The target is a DUF2218 domain-containing protein from Actinomycetes.

Target sequence, possibly a single domain: MIESVATVTTDRPERYLKQLVSHLGREVDAEQSEDGHSGALIFSSGNCALSAEPGMLRLTARAQDDERLAAVETVVARHLVRFGEKDALVVVWSAAMEV

Starting nanobody, numbered sequentially along the chain: QVQLQESGGGLVQPGGSLRLSCAASGFEDYLWFMSWVRQAPGEGREWVSSIDWDDGSTYYADSVKGRFTIARDNVKNTLYLLMDSLKSDDTAVYYCARSLHPRFDFSSWGQGTQVTVSS

In silico complex, binder last:
């Protein structure tokens, strides 16, 4: 199991978390906490945990290998960037690490 | 609901050509891929080709590069697979599928169309 993290600077982390869960939840399993501060997206390739924190949305991607990890990263990032075009959201993933 | 319907399969001789079509409906977002995946008798599913519905980028399995062409018609919401230089190894049921990634996270499938390449 390998993991990568992206920290997305935004004044609206809960808003984007909800938007990711609502939109992608039509295609994959998705969860959101009652307080809206955490969530998860469950892909066939892996998963992505979502954490809305002060001033940022934290994305934690996990998969079994590099190819699957890159798939999770790409799917989540392309949707978030599209949703956040007006805010010019930037997603930069850390190097993959064993977990 | 996403609905996919394949057509255009048939019996052809080696070296022949076919065009497959997949009529698609029920899509809300264009950040996904449309794919052709085939399954020969007694085999698992084999990815053939994908197209990014947003930017039109195309992807092919090594086994079909130079012989098959994937295309789309955004007005008709129709996916195509143009198959040339068909070989017996291309005999399979061909499925149209929608996914979030070219090779993973397939969420919708058509019922399939049979392609048979026989002398």
């Amino acid at each position: 199991m390998i993991e990568s993290v992206a920290t997305v600077t935004t004044d609206r982390p809960e808003r984007y978390l909800k938007q990711l869960v609502s939109h992608l939840g039509r295609e994959v399993d998705a969860e959101q906490s009652e307080d809206g501060h955490s969530g998860a997206l469950i892909f066939s390739s892996g998963n992505c945990a979502l954490s809305a924190e002060p001033g940022m949305l934290r994305l934690t991607a996990r998969a079994q290998d590099d190819e699957r990890l890159a798939a999770v990263e790409t799917v989540v990032a392309r949707h978030l960037v599209r949703f956040g075009e007006k805010d010019a959201l930037v997603v930069v993933w850390s190097a993959a690490m064993e977990v | 609901q996403v609905q996919l319907q394949e057509s255009g399969g048939g019996l052809v001789q080696p070296g022949g050509s076919l065009r497959l079509s997949c009529a698609a409906s029920g899509f809300e977002d264009y950040l996904w891929f449309m794919s052709w995946v085939r399954q020969a008798p007694g085999e698992g599913r084999e990815w053939v080709s994908s197209i990014d519905w947003d930017d039109g980028s195309t992807y092919y399995a090594d086994s079909v590069k130079g012989r098959f062409t994937i295309a789309r018609d955004n007005v008709k919401n129709t996916l195509y697979l143009l198959m040339d230089s068909l070989k017996s190894d291309d005999t399979a049921v061909y499925y149209c599928a929608r996914s979030l990634h070219p090779r993973f996270d397939f969420s919708s499938w058509g019922q399939g169309t049979q392609v048979t390449v026989s002398s």

All structures and outcomes here are computed predictions that only experiments could confirm.

## Design 1

Q: The binder's Arg103 forms a salt bridge with target Glu67, and its Ser107 hydrogen-bonds to target Glu27. What do the swaps Arg103Lys and Ser107Val do?

A: The modelled interface improves, and this becomes the working design. Lys103 keeps the salt bridge, while Val107 rests against Glu27. Binder Leu100 loses contact with Glu27, and binder Asp105 trades a hydrogen bond from its backbone to target Ser44 for one to the backbone of target Ser45. Neither swap can be credited alone.

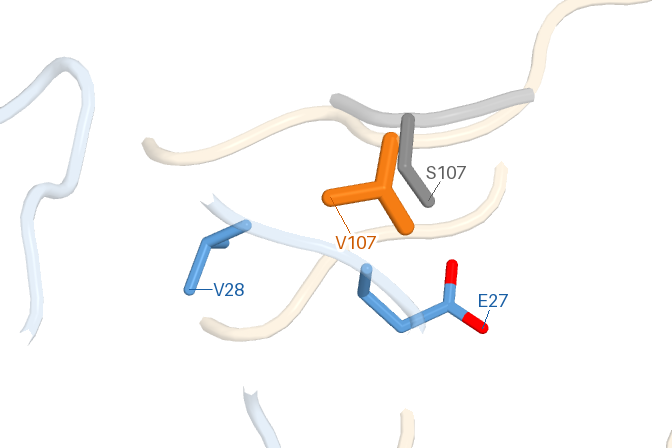
Ser107Val is shown with the old side chain gray, the new one orange, and target Glu27 and Val28 blue. Throughout, dashed lines are the polar contacts of just the one model drawn; some don't hold up in repeat predictions, and the text doesn't count them.

## Design 2

Q: Binder Trp32 lies against target Glu27, and binder Phe104 against target Ser45, Glu67, Arg68 and Ala71. How does Trp32Lys with Phe104Asn fare?

A: The pair is predicted to be very damaging and is dropped. The binder can no longer be placed reliably on the target. Replacing large aromatic groups with polar ones probably removes needed packing, though either swap could be responsible.

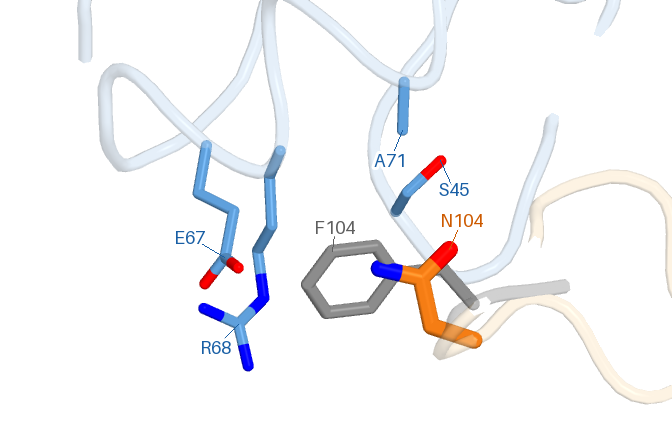
Phe104Asn is overlaid on the earlier design's pose, beside target Ser45, Glu67, Arg68 and Ala71.

## Design 3

Q: Binder Leu31 nestles against target Arg78, His79 and Arg82. What follows from Leu31Gly?

A: The variant is predicted to bind worse, so leucine stays. Gly31 only grazes Arg78 and His79. With no side chain, glycine probably leaves a gap and may also loosen the loop.

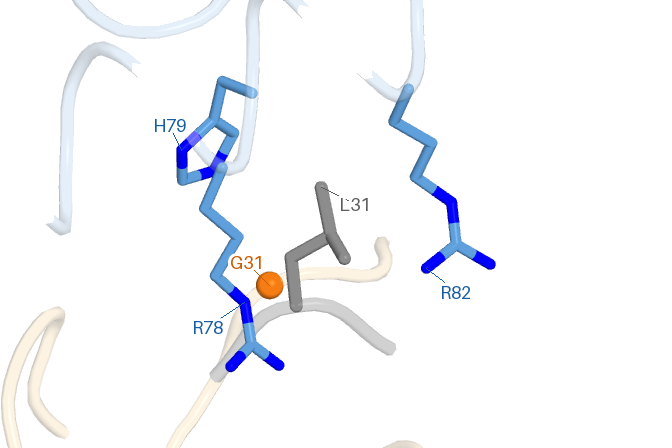
Leu31Gly appears with target Arg78, His79 and Arg82.

## Design 4

Q: The binder's Tyr30 leans on target Arg82. What is the effect of Tyr30Asp?

A: It is predicted to be tolerated, with no clear gain, and the working design is unchanged. Asp30 forms a salt bridge with Arg82, while binder Leu31 loses contact with target Arg78. The new charge pair may roughly offset the lost packing.

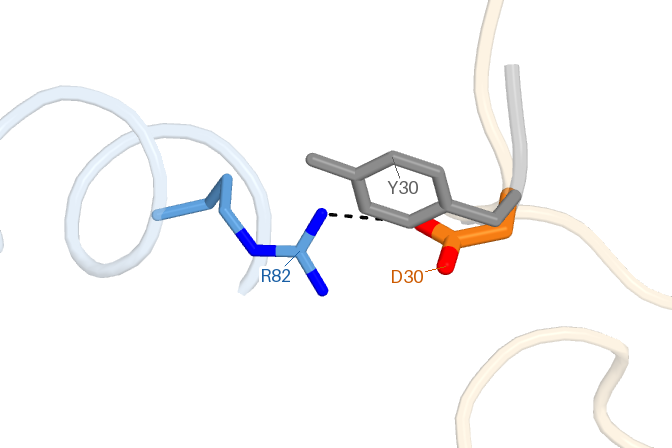
Tyr30Asp is drawn beside target Arg82.

## Design 5

Q: Binder Asp105 touches target Phe43 and hydrogen-bonds to the side chains and backbone of target Ser44 and Ser45. How does Asp105Asn compare?

A: The modelled interface deteriorates sharply, and aspartate is kept. Asn105 retains these contacts and even adds a bond from its backbone to Ser44, so the contacts do not explain the result. Possibly a charged carboxylate accepts hydrogen bonds here more strongly than a neutral amide.

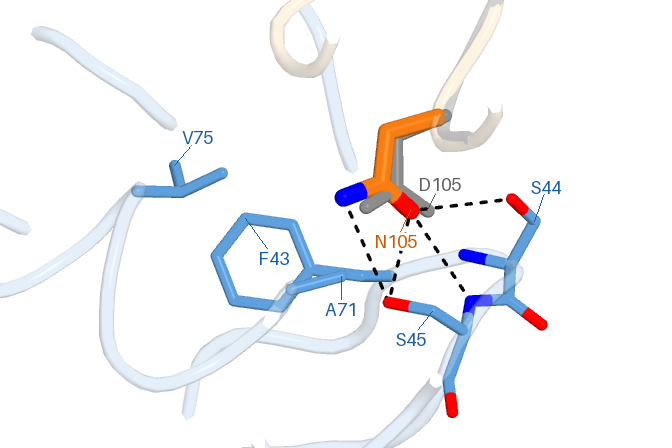
Asp105Asn is shown among target Phe43, Ser44, Ser45, Ala71 and Val75.

## Design 6

Q: Salt bridges join binder Asp52 to target Arg78 and binder Arg98 to target Glu27. What happens with Asp52Asn and Arg98Asn?

A: Together they are expected to hurt greatly, and neither is adopted. Neither asparagine holds a lasting contact with the target. Loss of charge pairing is the likely cause, but the share of each bridge is unknown.

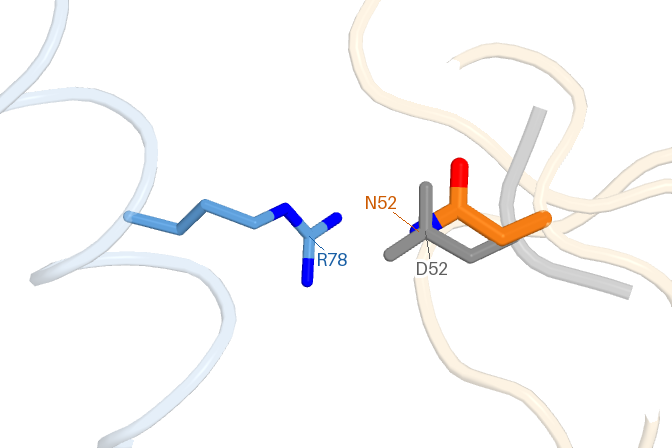
Asp52Asn appears beside target Arg78.

## Design 7

Q: Binder Leu100 sits against target Phe43 and Val75. What does Leu100Arg bring?

A: This design is predicted to bind far worse and is set aside. Arg100 touches target Leu24, Val75 and His79, hydrogen-bonds to His79 and forms a salt bridge with target Glu27. Those gains may not repay the cost of burying a charge in a largely nonpolar patch. Binder Asp29 also ends up near Glu27, where like charges could repel.

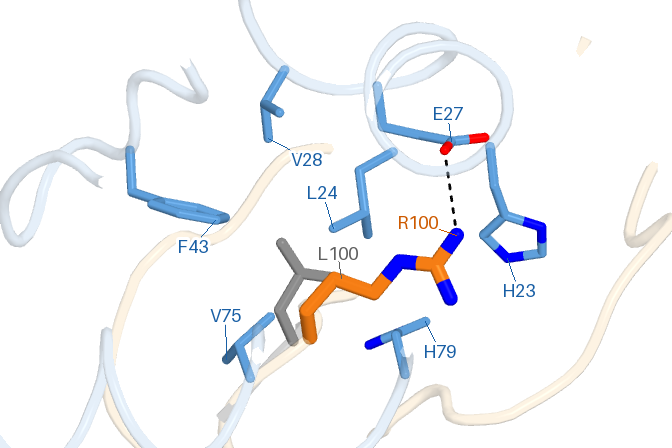
Leu100Arg is drawn with target His23, Leu24, Glu27, Val28, Phe43, Val75 and His79.

## Design 8

Q: Binder Tyr30 and Trp32 contact target Arg82 and Glu27, respectively, while binder Phe104 meets target Ser45, Glu67, Arg68 and Ala71. How do Tyr30Asp, Trp32Phe and Phe104Tyr fare together?

A: The combination is predicted to be advantageous, and all three enter the working design. Asp30 forms a salt bridge with Arg82, Phe32 brushes target Arg78, and Tyr104 keeps the ring's contacts while adding a hydrogen bond to Glu67. The backbone of binder Asp105 again bonds to target Ser44. Since Tyr30Asp alone is neutral, the gain probably involves one or both aromatic swaps.

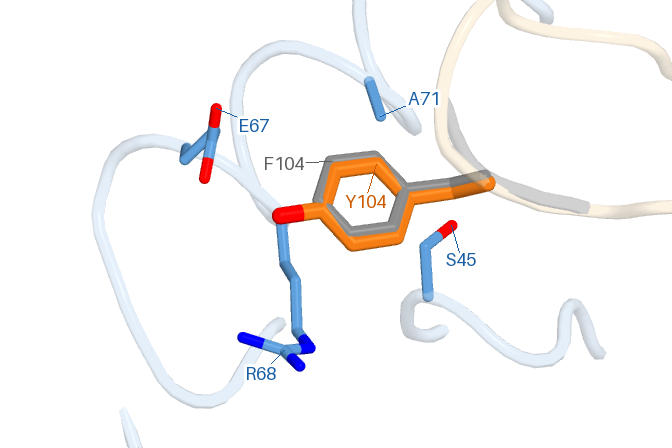
Phe104Tyr is shown with target Ser45, Glu67, Arg68 and Ala71.

## Design 9

Q: Binder Leu31 contacts target Arg78, His79 and Arg82, and binder Phe33 also lies against Arg78. What comes of Leu31Tyr with Phe33Met?

A: Predicted binding is much worse, so both are discarded. Tyr31 keeps only the Arg82 contact, Met33 scarcely reaches Arg78, and binder Asp30 loses its bridge to Arg82. The new shapes seem to fit this helical surface poorly, although their effects cannot be separated.

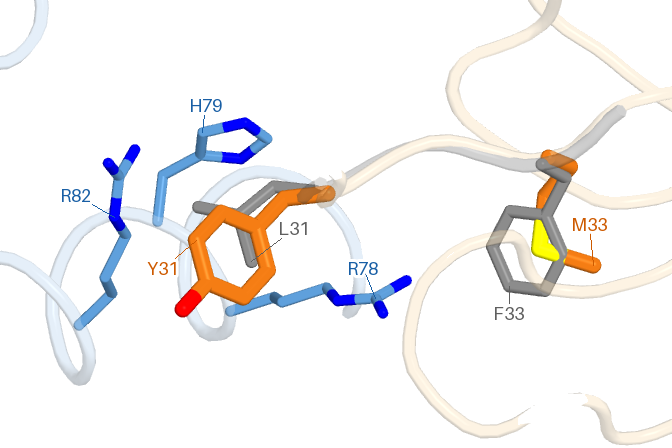
Leu31Tyr and Phe33Met appear with target Arg78, His79 and Arg82.

## Design 10

Q: In the binder, Asp29 hydrogen-bonds to target His23, Phe32 skims target Arg78, and Val107 rests on target Glu27. What do Asp29Ser, Phe32Trp and Val107Thr do?

A: They are expected to hurt, and the working design stands. Ser29 makes only faint contact with His23, Trp32 has no stable target partner, and Thr107 still meets Glu27. The lost hydrogen bond is a plausible cause, but the other swaps may contribute.

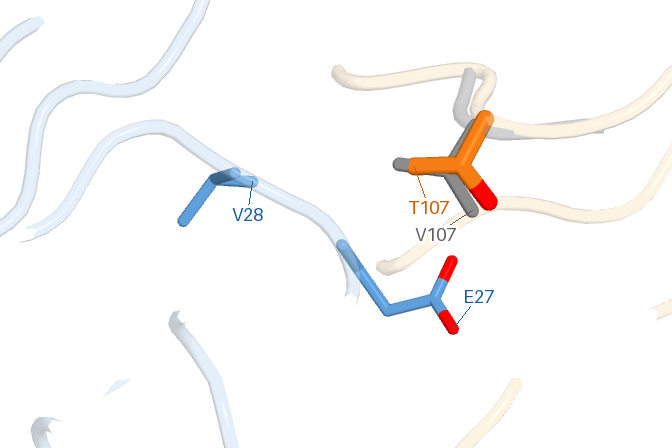
Val107Thr is drawn beside target Glu27 and Val28.

## Design 11

Q: Binder Asp30 has a salt bridge to target Arg82. What is expected of Asp30Ser?

A: The modelled interface is about as good as before, and Asp30 remains. Ser30 just brushes Arg82, and binder Asp54 loses a bridge to target Arg78. These charge pairs appear dispensable, perhaps because other acidic binder contacts still engage both arginines.

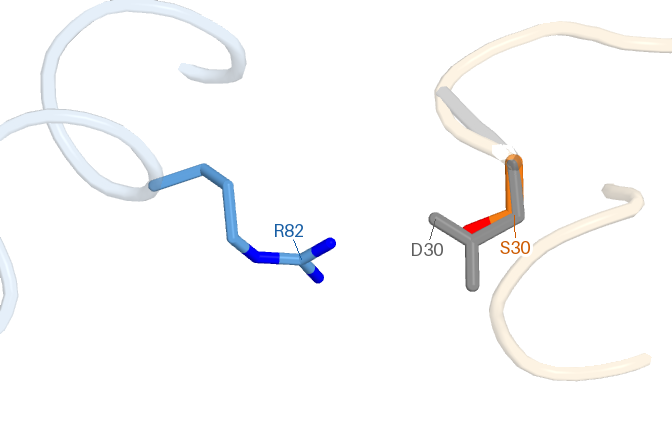
Asp30Ser is shown next to target Arg82.

## Design 12

Q: Binder Asp30 pairs with target Arg82, while binder Tyr104 lies against target Ser45, Glu67, Arg68 and Ala71 and hydrogen-bonds to Glu67. How does Asp30Tyr with Tyr104Val turn out?

A: The pair is predicted to be damaging and is not kept. Tyr30 makes no consistent target contact, and Val104 only grazes Ser45 and Ala71. As single swaps at position 30 are neutral, the likelier cause is that valine is too short for its site.

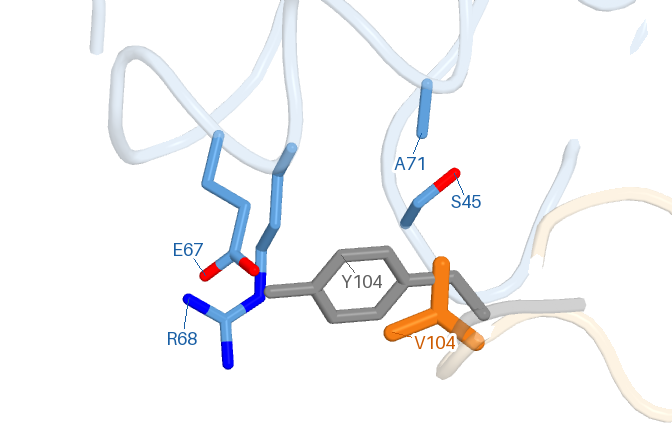
Tyr104Val appears with target Ser45, Glu67, Arg68 and Ala71.

## Design 13

Q: The binder's Asp29 hydrogen-bonds to target His23, its Arg98 pairs with target Glu27, and its Leu100 touches target Phe43 and Val75. What results from Asp29Tyr, Arg98His and Leu100Phe?

A: The modelled interface deteriorates, so none is carried forward. Tyr29 and His98 rest against the same partners without the hydrogen bond or salt bridge. Phe100 leaves Phe43 and spreads over target Leu24, Glu27, Val28, Val75 and His79. Broader packing apparently fails to make up for what is lost.

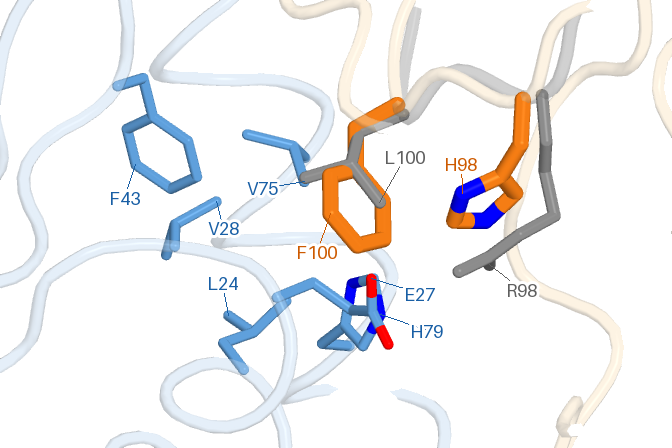
Leu100Phe and Arg98His are shown with target Leu24, Glu27, Val28, Phe43, Val75 and His79.

## Design 14

Q: Binder Lys103 forms a salt bridge with target Glu67. What does the reversal Lys103Arg do?

A: Predicted binding is essentially unchanged, and lysine stays. Arg103 hardly contacts Glu67, suggesting that this bridge matters little. That hints at Ser107Val as the useful swap in Design 1, though the surrounding sequence now differs.

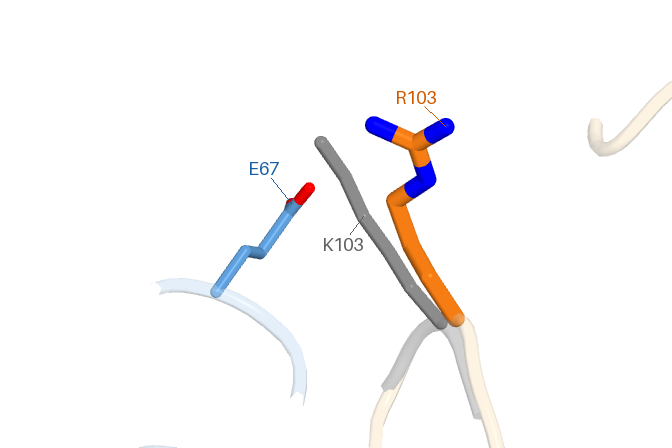
Lys103Arg is drawn beside target Glu67.

## Design 15

Q: Binder Pro102 has no persistent contact with the target. How does Pro102Phe fare?

A: It is expected to help and joins the working design. Phe102 has no persistent target contact either, and binder Asp105 loses its backbone bond to target Ser44, so the contacts offer no explanation. Removing proline's constraint might let the CDR3 loop settle into a more favorable shape.

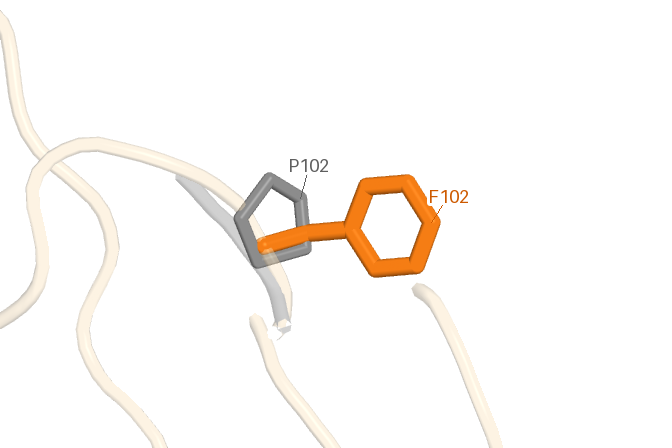
Pro102Phe is shown with no target residue near enough to draw.

## Design 16

Q: Binder Tyr104 hydrogen-bonds to target Glu67 and fits against it and target Ser45, Arg68 and Ala71. What happens with Tyr104Leu?

A: Leucine is predicted to be tolerated without an advantage, so tyrosine is retained. Leu104 contacts only Arg68, and binder Asp105 loses touch with target Phe43. Neither the ring nor its hydroxyl seems essential, and a nonpolar side chain that reaches Arg68 may suffice.

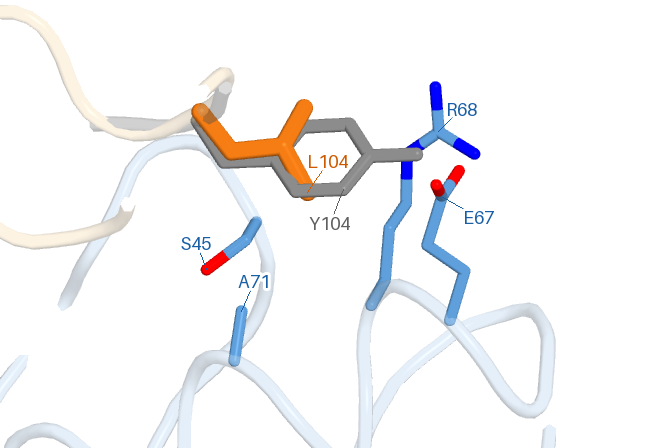
Tyr104Leu appears among target Ser45, Glu67, Arg68 and Ala71.

## Design 17

Q: In the binder, Glu28 forms a salt bridge with target Arg26, Asp29 hydrogen-bonds to target His23, and Phe102 has no regular target partner. What follows from Glu28Asp, Asp29Gly and Phe102Pro?

A: The variant is predicted to bind worse and is dropped. Asp28 keeps the bridge, but Gly29 and Pro102 make no lasting target contact. Target Arg78 gains packing from binder Leu31 and Phe33 and loses its bridge to binder Asp54. Undoing the favorable swap at 102 probably contributes, as may losing the His23 bond.

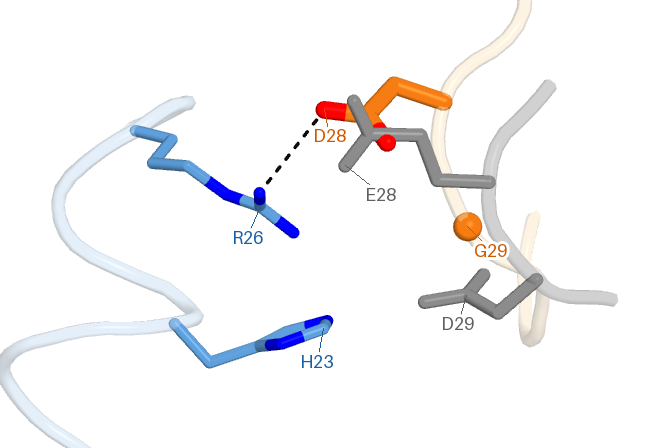
Glu28Asp and Asp29Gly are drawn with target His23 and Arg26.

## Design 18

Q: Binder Asp29 hydrogen-bonds to target His23. What does Asp29Phe do alone?

A: It is predicted to be damaging, so aspartate stays. Phe29 finds no stable target partner, and binder Glu28, Asp30 and Asp54 lose their bridges to target Arg26, Arg82 and Arg78, respectively. Binder Leu31, Phe32 and Leu100 gain packing against target Arg78, Glu27 and Leu24, in that order. Asp29 may help hold the binder where its charges pair well.

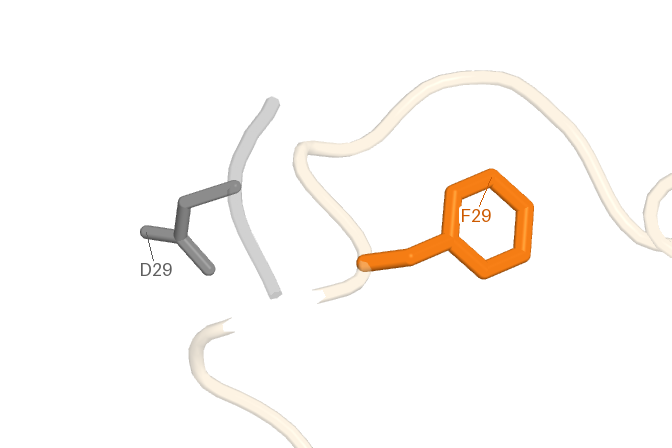
Asp29Phe is shown with the old binder overlaid on the new pose and no target residue near enough to draw.

## What the target favors

The best overall is Design 15, which is predicted to bind far better than the start. It carries Tyr30Asp, Trp32Phe, Pro102Phe, Arg103Lys, Phe104Tyr and Ser107Val, and its interface is modelled with confidence.

Final sequence: QVQLQESGGGLVQPGGSLRLSCAASGFEDDLFFMSWVRQAPGEGREWVSSIDWDDGSTYYADSVKGRFTIARDNVKNTLYLLMDSLKSDDTAVYYCARSLHFKYDFVSWGQGTQVTVSS

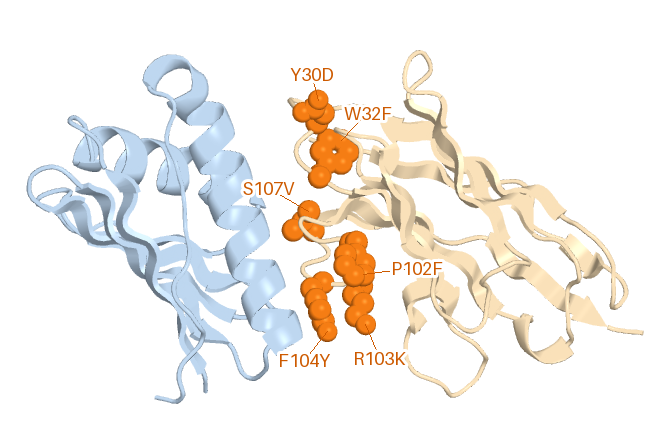
The whole final complex shows the target in pale blue, the binder in pale orange, and side chains that differ from the start as orange spheres.

The predictions favor a binder that matches the target's charges and hydrogen-bonding groups. Single swaps support binder Asp105 at target Ser44 and Ser45, and binder Asp29 at target His23. Binder Asp52 and Arg98, facing target Arg78 and Glu27, are supported as a pair. Acidic binder residues at 28 and 54 also meet target arginines, though their importance is not tested separately.

For packing, the models favor leucine at binder positions 31 and 100, and an aromatic residue or leucine at 104. Phenylalanine is preferred to proline at 102, while Phe32 and Val107 are favored within combinations. Positions 30 and 103 accept the alternatives tried.

The predictions argue against neutralizing binder Asp105 or the Asp52 and Arg98 pair, replacing Asp29, stripping the side chain from 31, or putting arginine at 100. Short side chains at 104 are probably also best avoided.